How do you cover a patch of exposed leucine, valine and tryptophan side chains when acidic residues sit right beside it? Nonpolar groups generally favor burial, while carboxylates are costly to take out of water unless they get a polar partner. This site poses that problem on a cAMP-binding protein from Sphingobacterium sp. JB170, annotated as a catabolite gene activator and regulatory subunit of cAMP-dependent protein kinases.

Target sequence (possibly a single domain): MTDADLCKLVNAHVKKVFKKGDVLLTEGQISDSYYILEEGVVRSFIYDYQGNDISTDFFCNDDLVIEVASFFHHIPTQEHVVCLTDCILWEIKFDAFQNLFETIPALTEWGRNWMAFQLLLTKRRTLNIISLSAIDRYKLLLEEKPQILQRAPLKHVASYLGITDTSLSRIRKELVGK

Starting binder, a 64-residue minibinder: MSEELEEALRILEVFIRVLAKEIRQNIDRGSRDERDSERLEGRGKSLFSFLRSLIFLYIKIKKQ

A model of the two together, with the target as the first chain:
Amino acid sequence: MTDADLCKLVNAHVKKVFKKGDVLLTEGQISDSYYILEEGVVRSFIYDYQGNDISTDFFCNDDLVIEVASFFHHIPTQEHVVCLTDCILWEIKFDAFQNLFETIPALTEWGRNWMAFQLLLTKRRTLNIISLSAIDRYKLLLEEKPQILQRAPLKHVASYLGITDTSLSRIRKELVGK
Amino acid sequence: MSEELEEALRILEVFIRVLAKEIRQNIDRGSRDERDSERLEGRGKSLFSFLRSLIFLYIKIKKQ
């Protein structure tokens, strides 16, 4: 990978500063960007059949913030994406990304590995919802995304785990006695 | 150091952390699944090469 290729990659990203509550993507929009999260917490969510806000994912430092279906296929997203804290994000537009992806083999290989790993995580999450208890799902979240448990509102963590605020509070007290 | 160079170093730093996180996650996964260790090791080698290129560019810019 040449220094010129690396410079192209760097220069394609634009720093964006967002405030807590700022919306990155709204249901029905087509996503033309993804972001690298330098600092902050971002949440994706949907409204279920009954109109309840259900967290679908959380993003923290050093994560990619992307709604994959809309970004790659240019279809309206089903999700909302919002900043839970003040955020520093580095935005890259689809056309800039696509050009780099097609012309820089190391970036192509990174993208393939990242997508494969995301698919594995998504399938694992689906299986865990079916096969594990709420306590075990909480333990996995604590292991994999400890910053989310520290920085996200309990109600949004609870919906992500498929449980109530009351159940989450009880589980947290039971595991740490705190 | 100019503002443009500071921004370049910042996004490189973030990219380095993103890639390092991905590599750690792949290594942890490989440790738990013996059947996939050979394939994951090969994928990790490509990611290490990419990470090294990013770190080398970071050092070059910082020397300016």

Every structure and binding effect here comes from computational prediction, not measurement. Each variant is compared with the baseline, meaning the best design so far, and all edits are on the binder.

## Variant 1

E7D/A8Y/L19R/L54M is predicted to be strongly unfavorable against this target. In the baseline, binder Glu7 rests on target Trp90, Ala8 grazes target Val10, and Leu19 and Leu54 cover target Trp110 and Leu6. The variant has no reliable pose to inspect. Putting a charge where Leu19 meets a tryptophan could be costly, but any of the edits might be responsible.

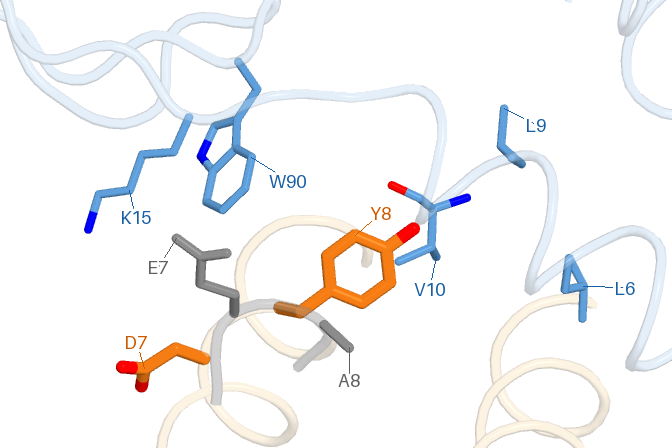
A8Y and E7D, overlaid on the earlier pose near target Leu6, Leu9, Val10, Lys15 and Trp90, with old side chains gray, new ones orange and target residues blue. Dashes in these pictures mark polar contacts in a single prediction; some don't hold up in repeat predictions, and the text doesn't count them.

## Variant 2

For R17Y, the computed verdict is highly detrimental. Binder Arg17 lies against target Asp62 and forms a salt bridge with it, and with tyrosine there the binder cannot be placed confidently. This edit stands alone, so the position clearly matters to the prediction. My inference is that a neutral ring cannot replace the guanidinium as a partner for that carboxylate.

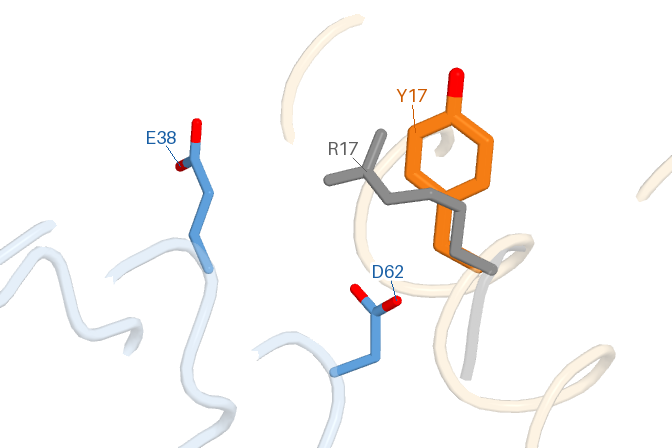
R17Y with target Glu38 and Asp62.

## Variant 3

With E7K/K60R applied, binding is presumably reduced. Binder Glu7 had been touching target Trp90, and Lys60 had been paired with target Asp3. Arginine could in principle keep that pairing, but the new pose is too uncertain to check, and the contacts leave the loss unexplained.

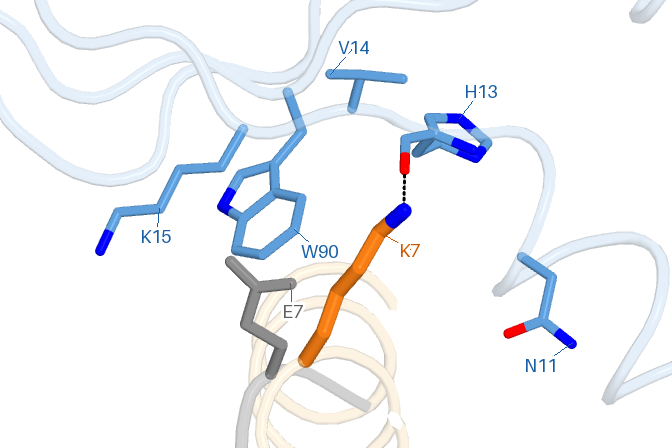
E7K with target Asn11, His13, Val14, Lys15 and Trp90.

## Variant 4

As for R32Y, it is expected to bind about as well as the baseline. Binder Arg32, in the loop, has a salt bridge to target Glu143 but also sits near the positive target Arg124. Tyrosine makes no persistent contact. Perhaps the attraction and repulsion were cancelling, or the loop simply contributes little. The baseline keeps Arg32.

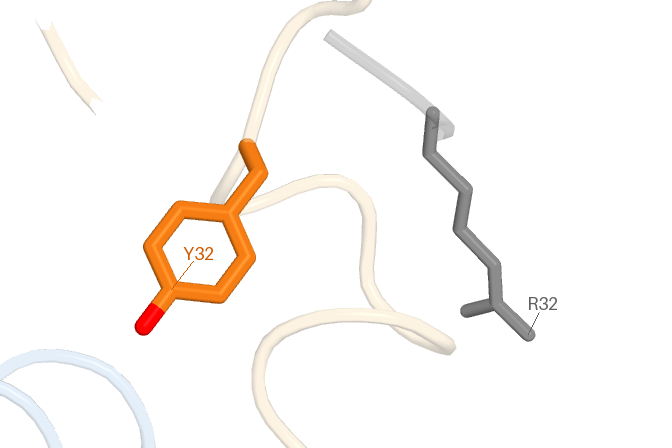
R32Y, with the old binder overlaid on the new pose and no target residue near enough to draw.

## Variant 5

Binding-wise, E22F is predicted to be improved. Binder Glu22 was hydrogen bonding to target Trp110 and the backbone of Trp114. Phenylalanine gives up those bonds and settles against target Trp110, Asn113, Trp114 and Phe117. Binder Val18 also reaches target Trp110, while binder Arg43 leaves target Asn113 and binder Arg32 no longer sits near target Arg124.

This aromatic patch probably rewards a nonpolar ring more than a carboxylate that must shed water to make its bonds. E22F joins the baseline.

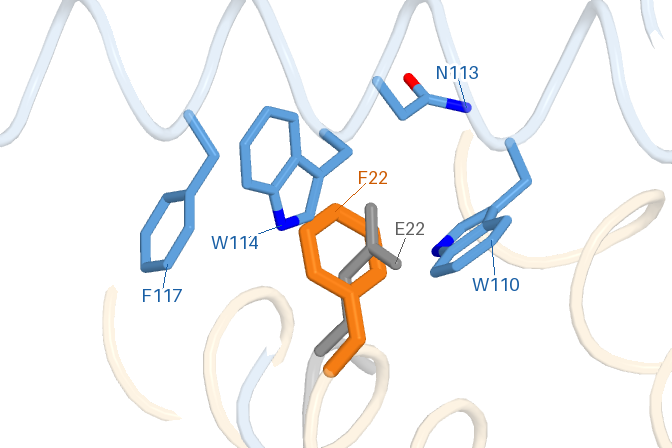
E22F with target Trp110, Asn113, Trp114 and Phe117.

## Variant 6

The binding outlook for E7R/I11A/R29V/L47N is likely neutral. Binder Arg7 only brushes target Trp90, Ala11 keeps Trp90 but loses target Val10 and His13, and Asn47 has little hold on target Trp110. Meanwhile, binder Val29 stays on target Phe117, adds Leu120 and removes a positive charge from beside target Arg124, although binder Arg32 moves back toward it. Gains in the loop may offset thinner packing elsewhere. None of these edits is kept.

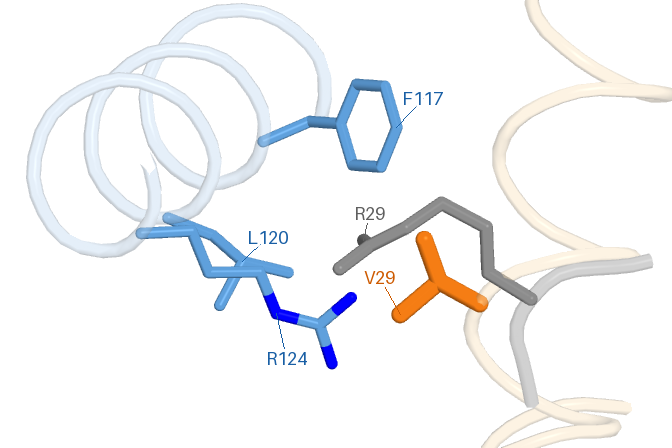
R29V with target Phe117, Leu120 and Arg124.

## Variant 7

F56R/L57Y comes out as favorable in the prediction. Binder Phe56 had no lasting contact, whereas Arg56 forms a salt bridge with target Asp3. Binder Tyr57 covers target Asp3 and Leu6 as leucine did, though it misses Cys7 in this pose, and binder Phe50 picks up target Leu107. Both the added charge pair and a broader ring at this partly polar edge are plausible contributors. The pair is carried forward.

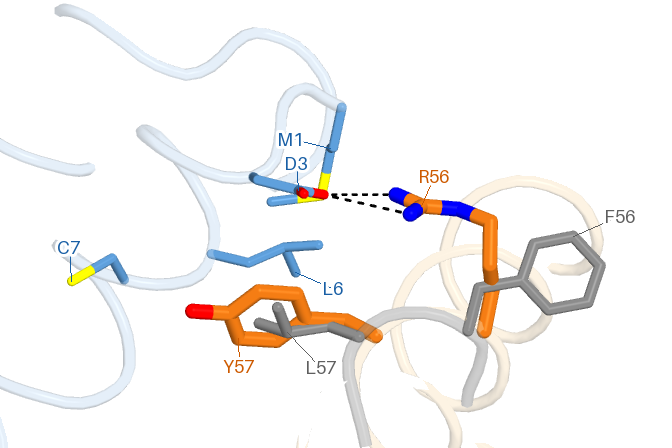
L57Y and F56R with target Met1, Asp3, Leu6 and Cys7.

## Variant 8

The computed verdict on R10E/R56I is inconsequential. Binder position 10 sits between opposite charges, target Lys15 and Glu38. Arg10 was close to the like-charged lysine, while Glu10 bridges to it and now has the glutamate as its like-charged neighbor. Both touch target Trp90.

Binder Ile56 loses the bridge to target Asp3. That suggests the bridge is dispensable, unless Glu10 is compensating. The baseline stays put.

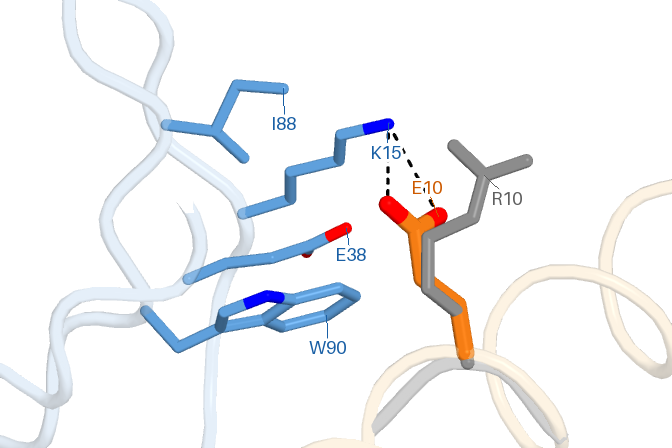
R10E with target Lys15, Glu38, Ile88 and Trp90.

## Variant 9

With A8M applied, binding is presumably maintained. Methionine turns binder Ala8's glancing touch on target Val10 into proper packing, yet brings no clear benefit. Binder Ile11 and Leu12 already contact that valine, so there may be little left to bury. Ala8 stays.

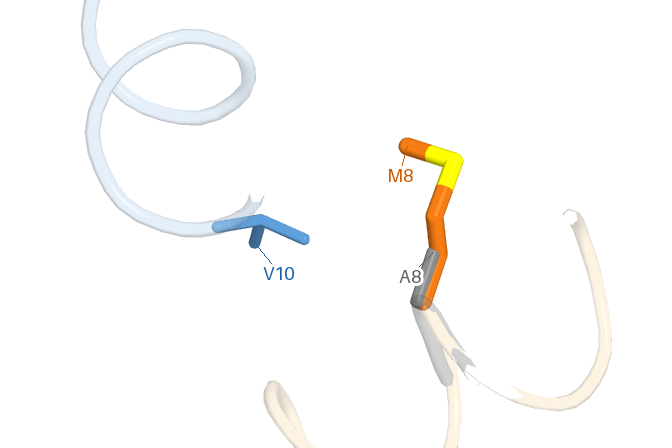
A8M with target Val10.

## Variant 10

L12A is expected to bind the target more loosely. Binder Leu12 sits against target Val10, which alanine can hardly reach. More distant contacts also disappear: binder Val14 with target Ile36, binder Phe50 with target Leu107, and the bridge from binder Arg56 to target Asp3. I read this as the leucine both covering the valine and helping to seat the helices.

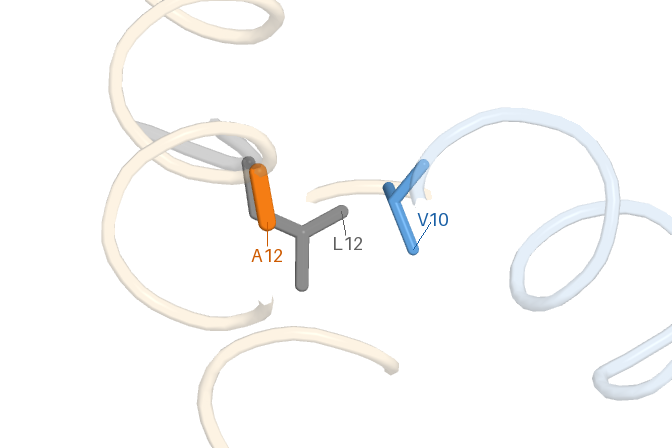
L12A with target Val10.

## Variant 11

Binding-wise, L54W is predicted to be severely impaired. Binder Leu54 nestles against target Leu6, and substituting tryptophan leaves no trustworthy pose. The likely reason is that the rigid indole is too large for the space, so extra hydrophobic surface does not help.

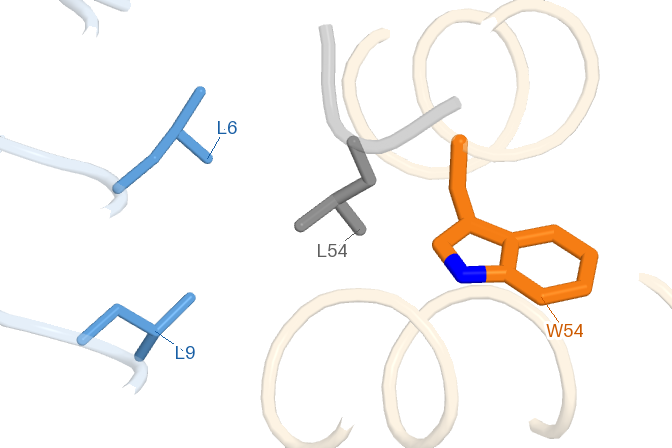
L54W, overlaid on the earlier pose beside target Leu6 and Leu9.

## Variant 12

The outlook for R17F/R32K is likely very negative for binding. No dependable pose emerges. Binder Arg32 has no regular target contact in this baseline and tolerated tyrosine earlier, so suspicion falls on position 17. As with R17Y, an aromatic ring there removes the positive partner of target Asp62.

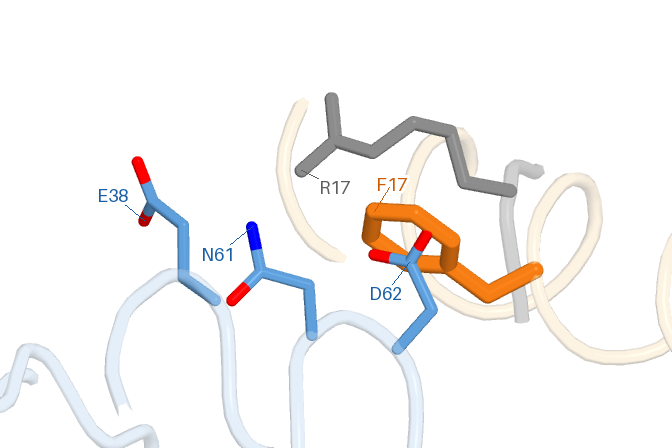
R17F, overlaid on the earlier pose near target Glu38, Asn61 and Asp62.

## Variant 13

R10Q/L12G/R17K/L47N is computed to be strongly unfavorable. The edits disturb binder contacts with target Glu38 and Trp90 (Arg10), Val10 (Leu12), Asp62 (Arg17) and Trp110 (Leu47), and the resulting placement is uncertain. Lysine keeps the charge at 17, but we cannot tell whether it would suffice. Glycine at 12 removes even more side chain than alanine did and tends to destabilize helices, which could explain much of the loss.

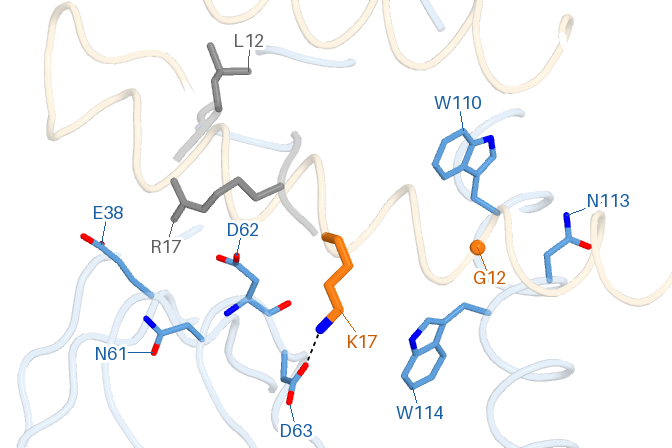
R17K and L12G with target Glu38, Asn61, Asp62, Asp63, Trp110, Asn113 and Trp114.

## Variant 14

For I11L/F15M/Q25L/R43Q, the predicted verdict is beneficial. The edited residues keep their partners: binder Leu11 meets target Val10, His13 and Trp90, Met15 meets target Leu9, His13 and Ile36, and Leu25 meets target Phe117. Binder Gln43, like the arginine before it, makes no consistent contact. Elsewhere, binder Arg56 gains a hydrogen bond to the backbone of target Met1, and binder Val14 loses target Ile36.

Flexible methionine may fit better, and leucine may suit the target's phenyl ring better than glutamine does, but the contacts do not single out a cause. All four edits enter the baseline.

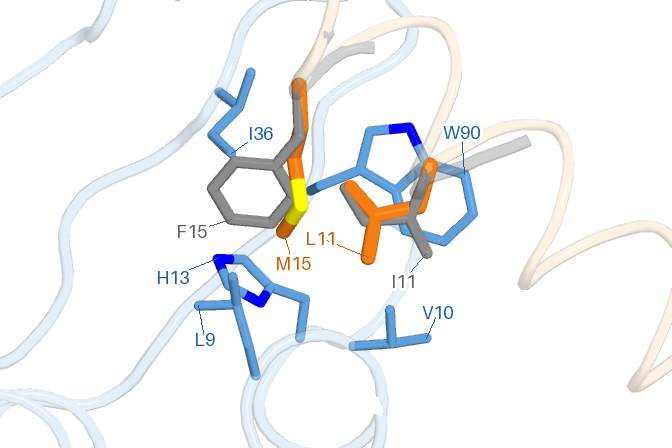
I11L and F15M with target Leu9, Val10, His13, Ile36 and Trp90.

## Variant 15

With R10Y/F22Y/S53N/Y57L applied, binding is presumably much reduced. Binder Tyr10 loses the salt bridge that arginine makes to target Glu38 in this baseline, and scarcely touches target Trp90. Binder Tyr22 hydrogen bonds to the backbone of target Asn113 but leaves target Trp110, as does binder Val18.

Binder Asn53 only skims target Met1 and Leu6, as serine did, and Leu57 keeps the tyrosine's partners. Uncovering target Trp110 and losing the bridge are reasonable suspects, though neither is isolated.

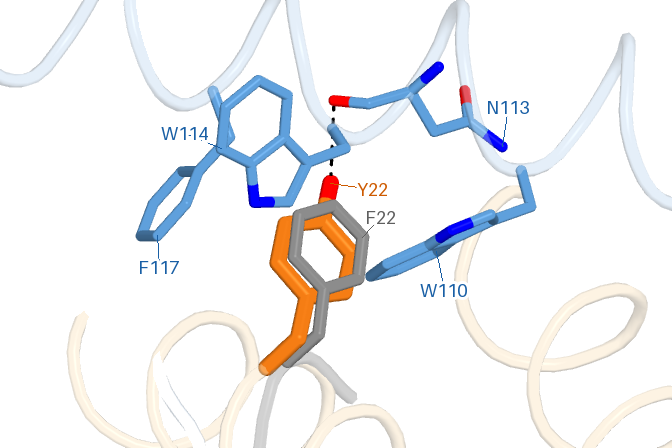
F22Y with target Trp110, Asn113, Trp114 and Phe117.

## Variant 16

R10N/L12Y/V14R/M15G is expected to bind far more loosely. The baseline has binder Arg10 and Val14 on target Glu38, Leu12 on target Val10, and Met15 on target Leu9, His13 and Ile36. The variant yields no convincing pose. Glycine probably leaves a cavity while tyrosine and arginine may crowd the interface, but these effects cannot be separated.

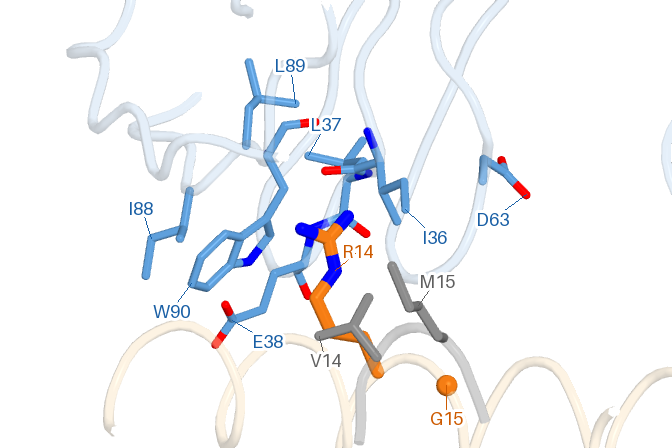
V14R and M15G, overlaid on the earlier pose near target Ile36, Leu37, Glu38, Asp63, Ile88, Leu89 and Trp90.

## What this target wants

The best design is variant 14, which carries I11L/F15M/E22F/Q25L/R43Q/F56R/L57Y. It has a confidently modelled interface and is predicted to bind far better than the start.

Final sequence: MSEELEEALRLLEVMIRVLAKFIRLNIDRGSRDERDSERLEGQGKSLFSFLRSLIRYYIKIKKQ

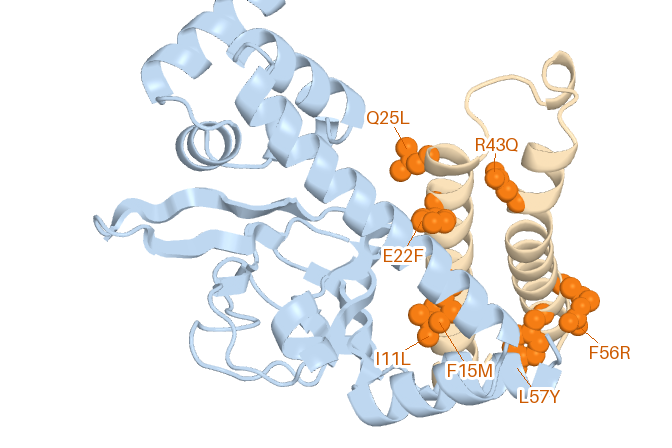
The whole final complex, with the target pale blue, the binder pale orange and side chains that differ from the start as orange spheres.

The predictions favor well-fitted nonpolar side chains across the middle of the site. Single edits support binder Phe22 on the target's Trp110, Trp114 and Phe117 patch, binder Leu12 on target Val10, and binder Leu54 on target Leu6. Binder Leu19, Leu47 and Phe50 also cover target Trp110, while Leu11, Met15, Leu25 and Tyr57 are supported only as parts of groups.

Among the charges, the predictions most clearly favor binder Arg17 opposite target Asp62. Binder Arg10, Lys21, Arg56 and Lys60 pair with target Glu38, Asp63 and, for the last two, Asp3, but their individual value is unproven. Binder positions 8 and 32 look permissive.

The predictions argue against aromatic replacements at binder position 17, shrinking position 12 and tryptophan at 54. They also caution against assuming that a new contact is a gain, since one can appear with no change in expected binding.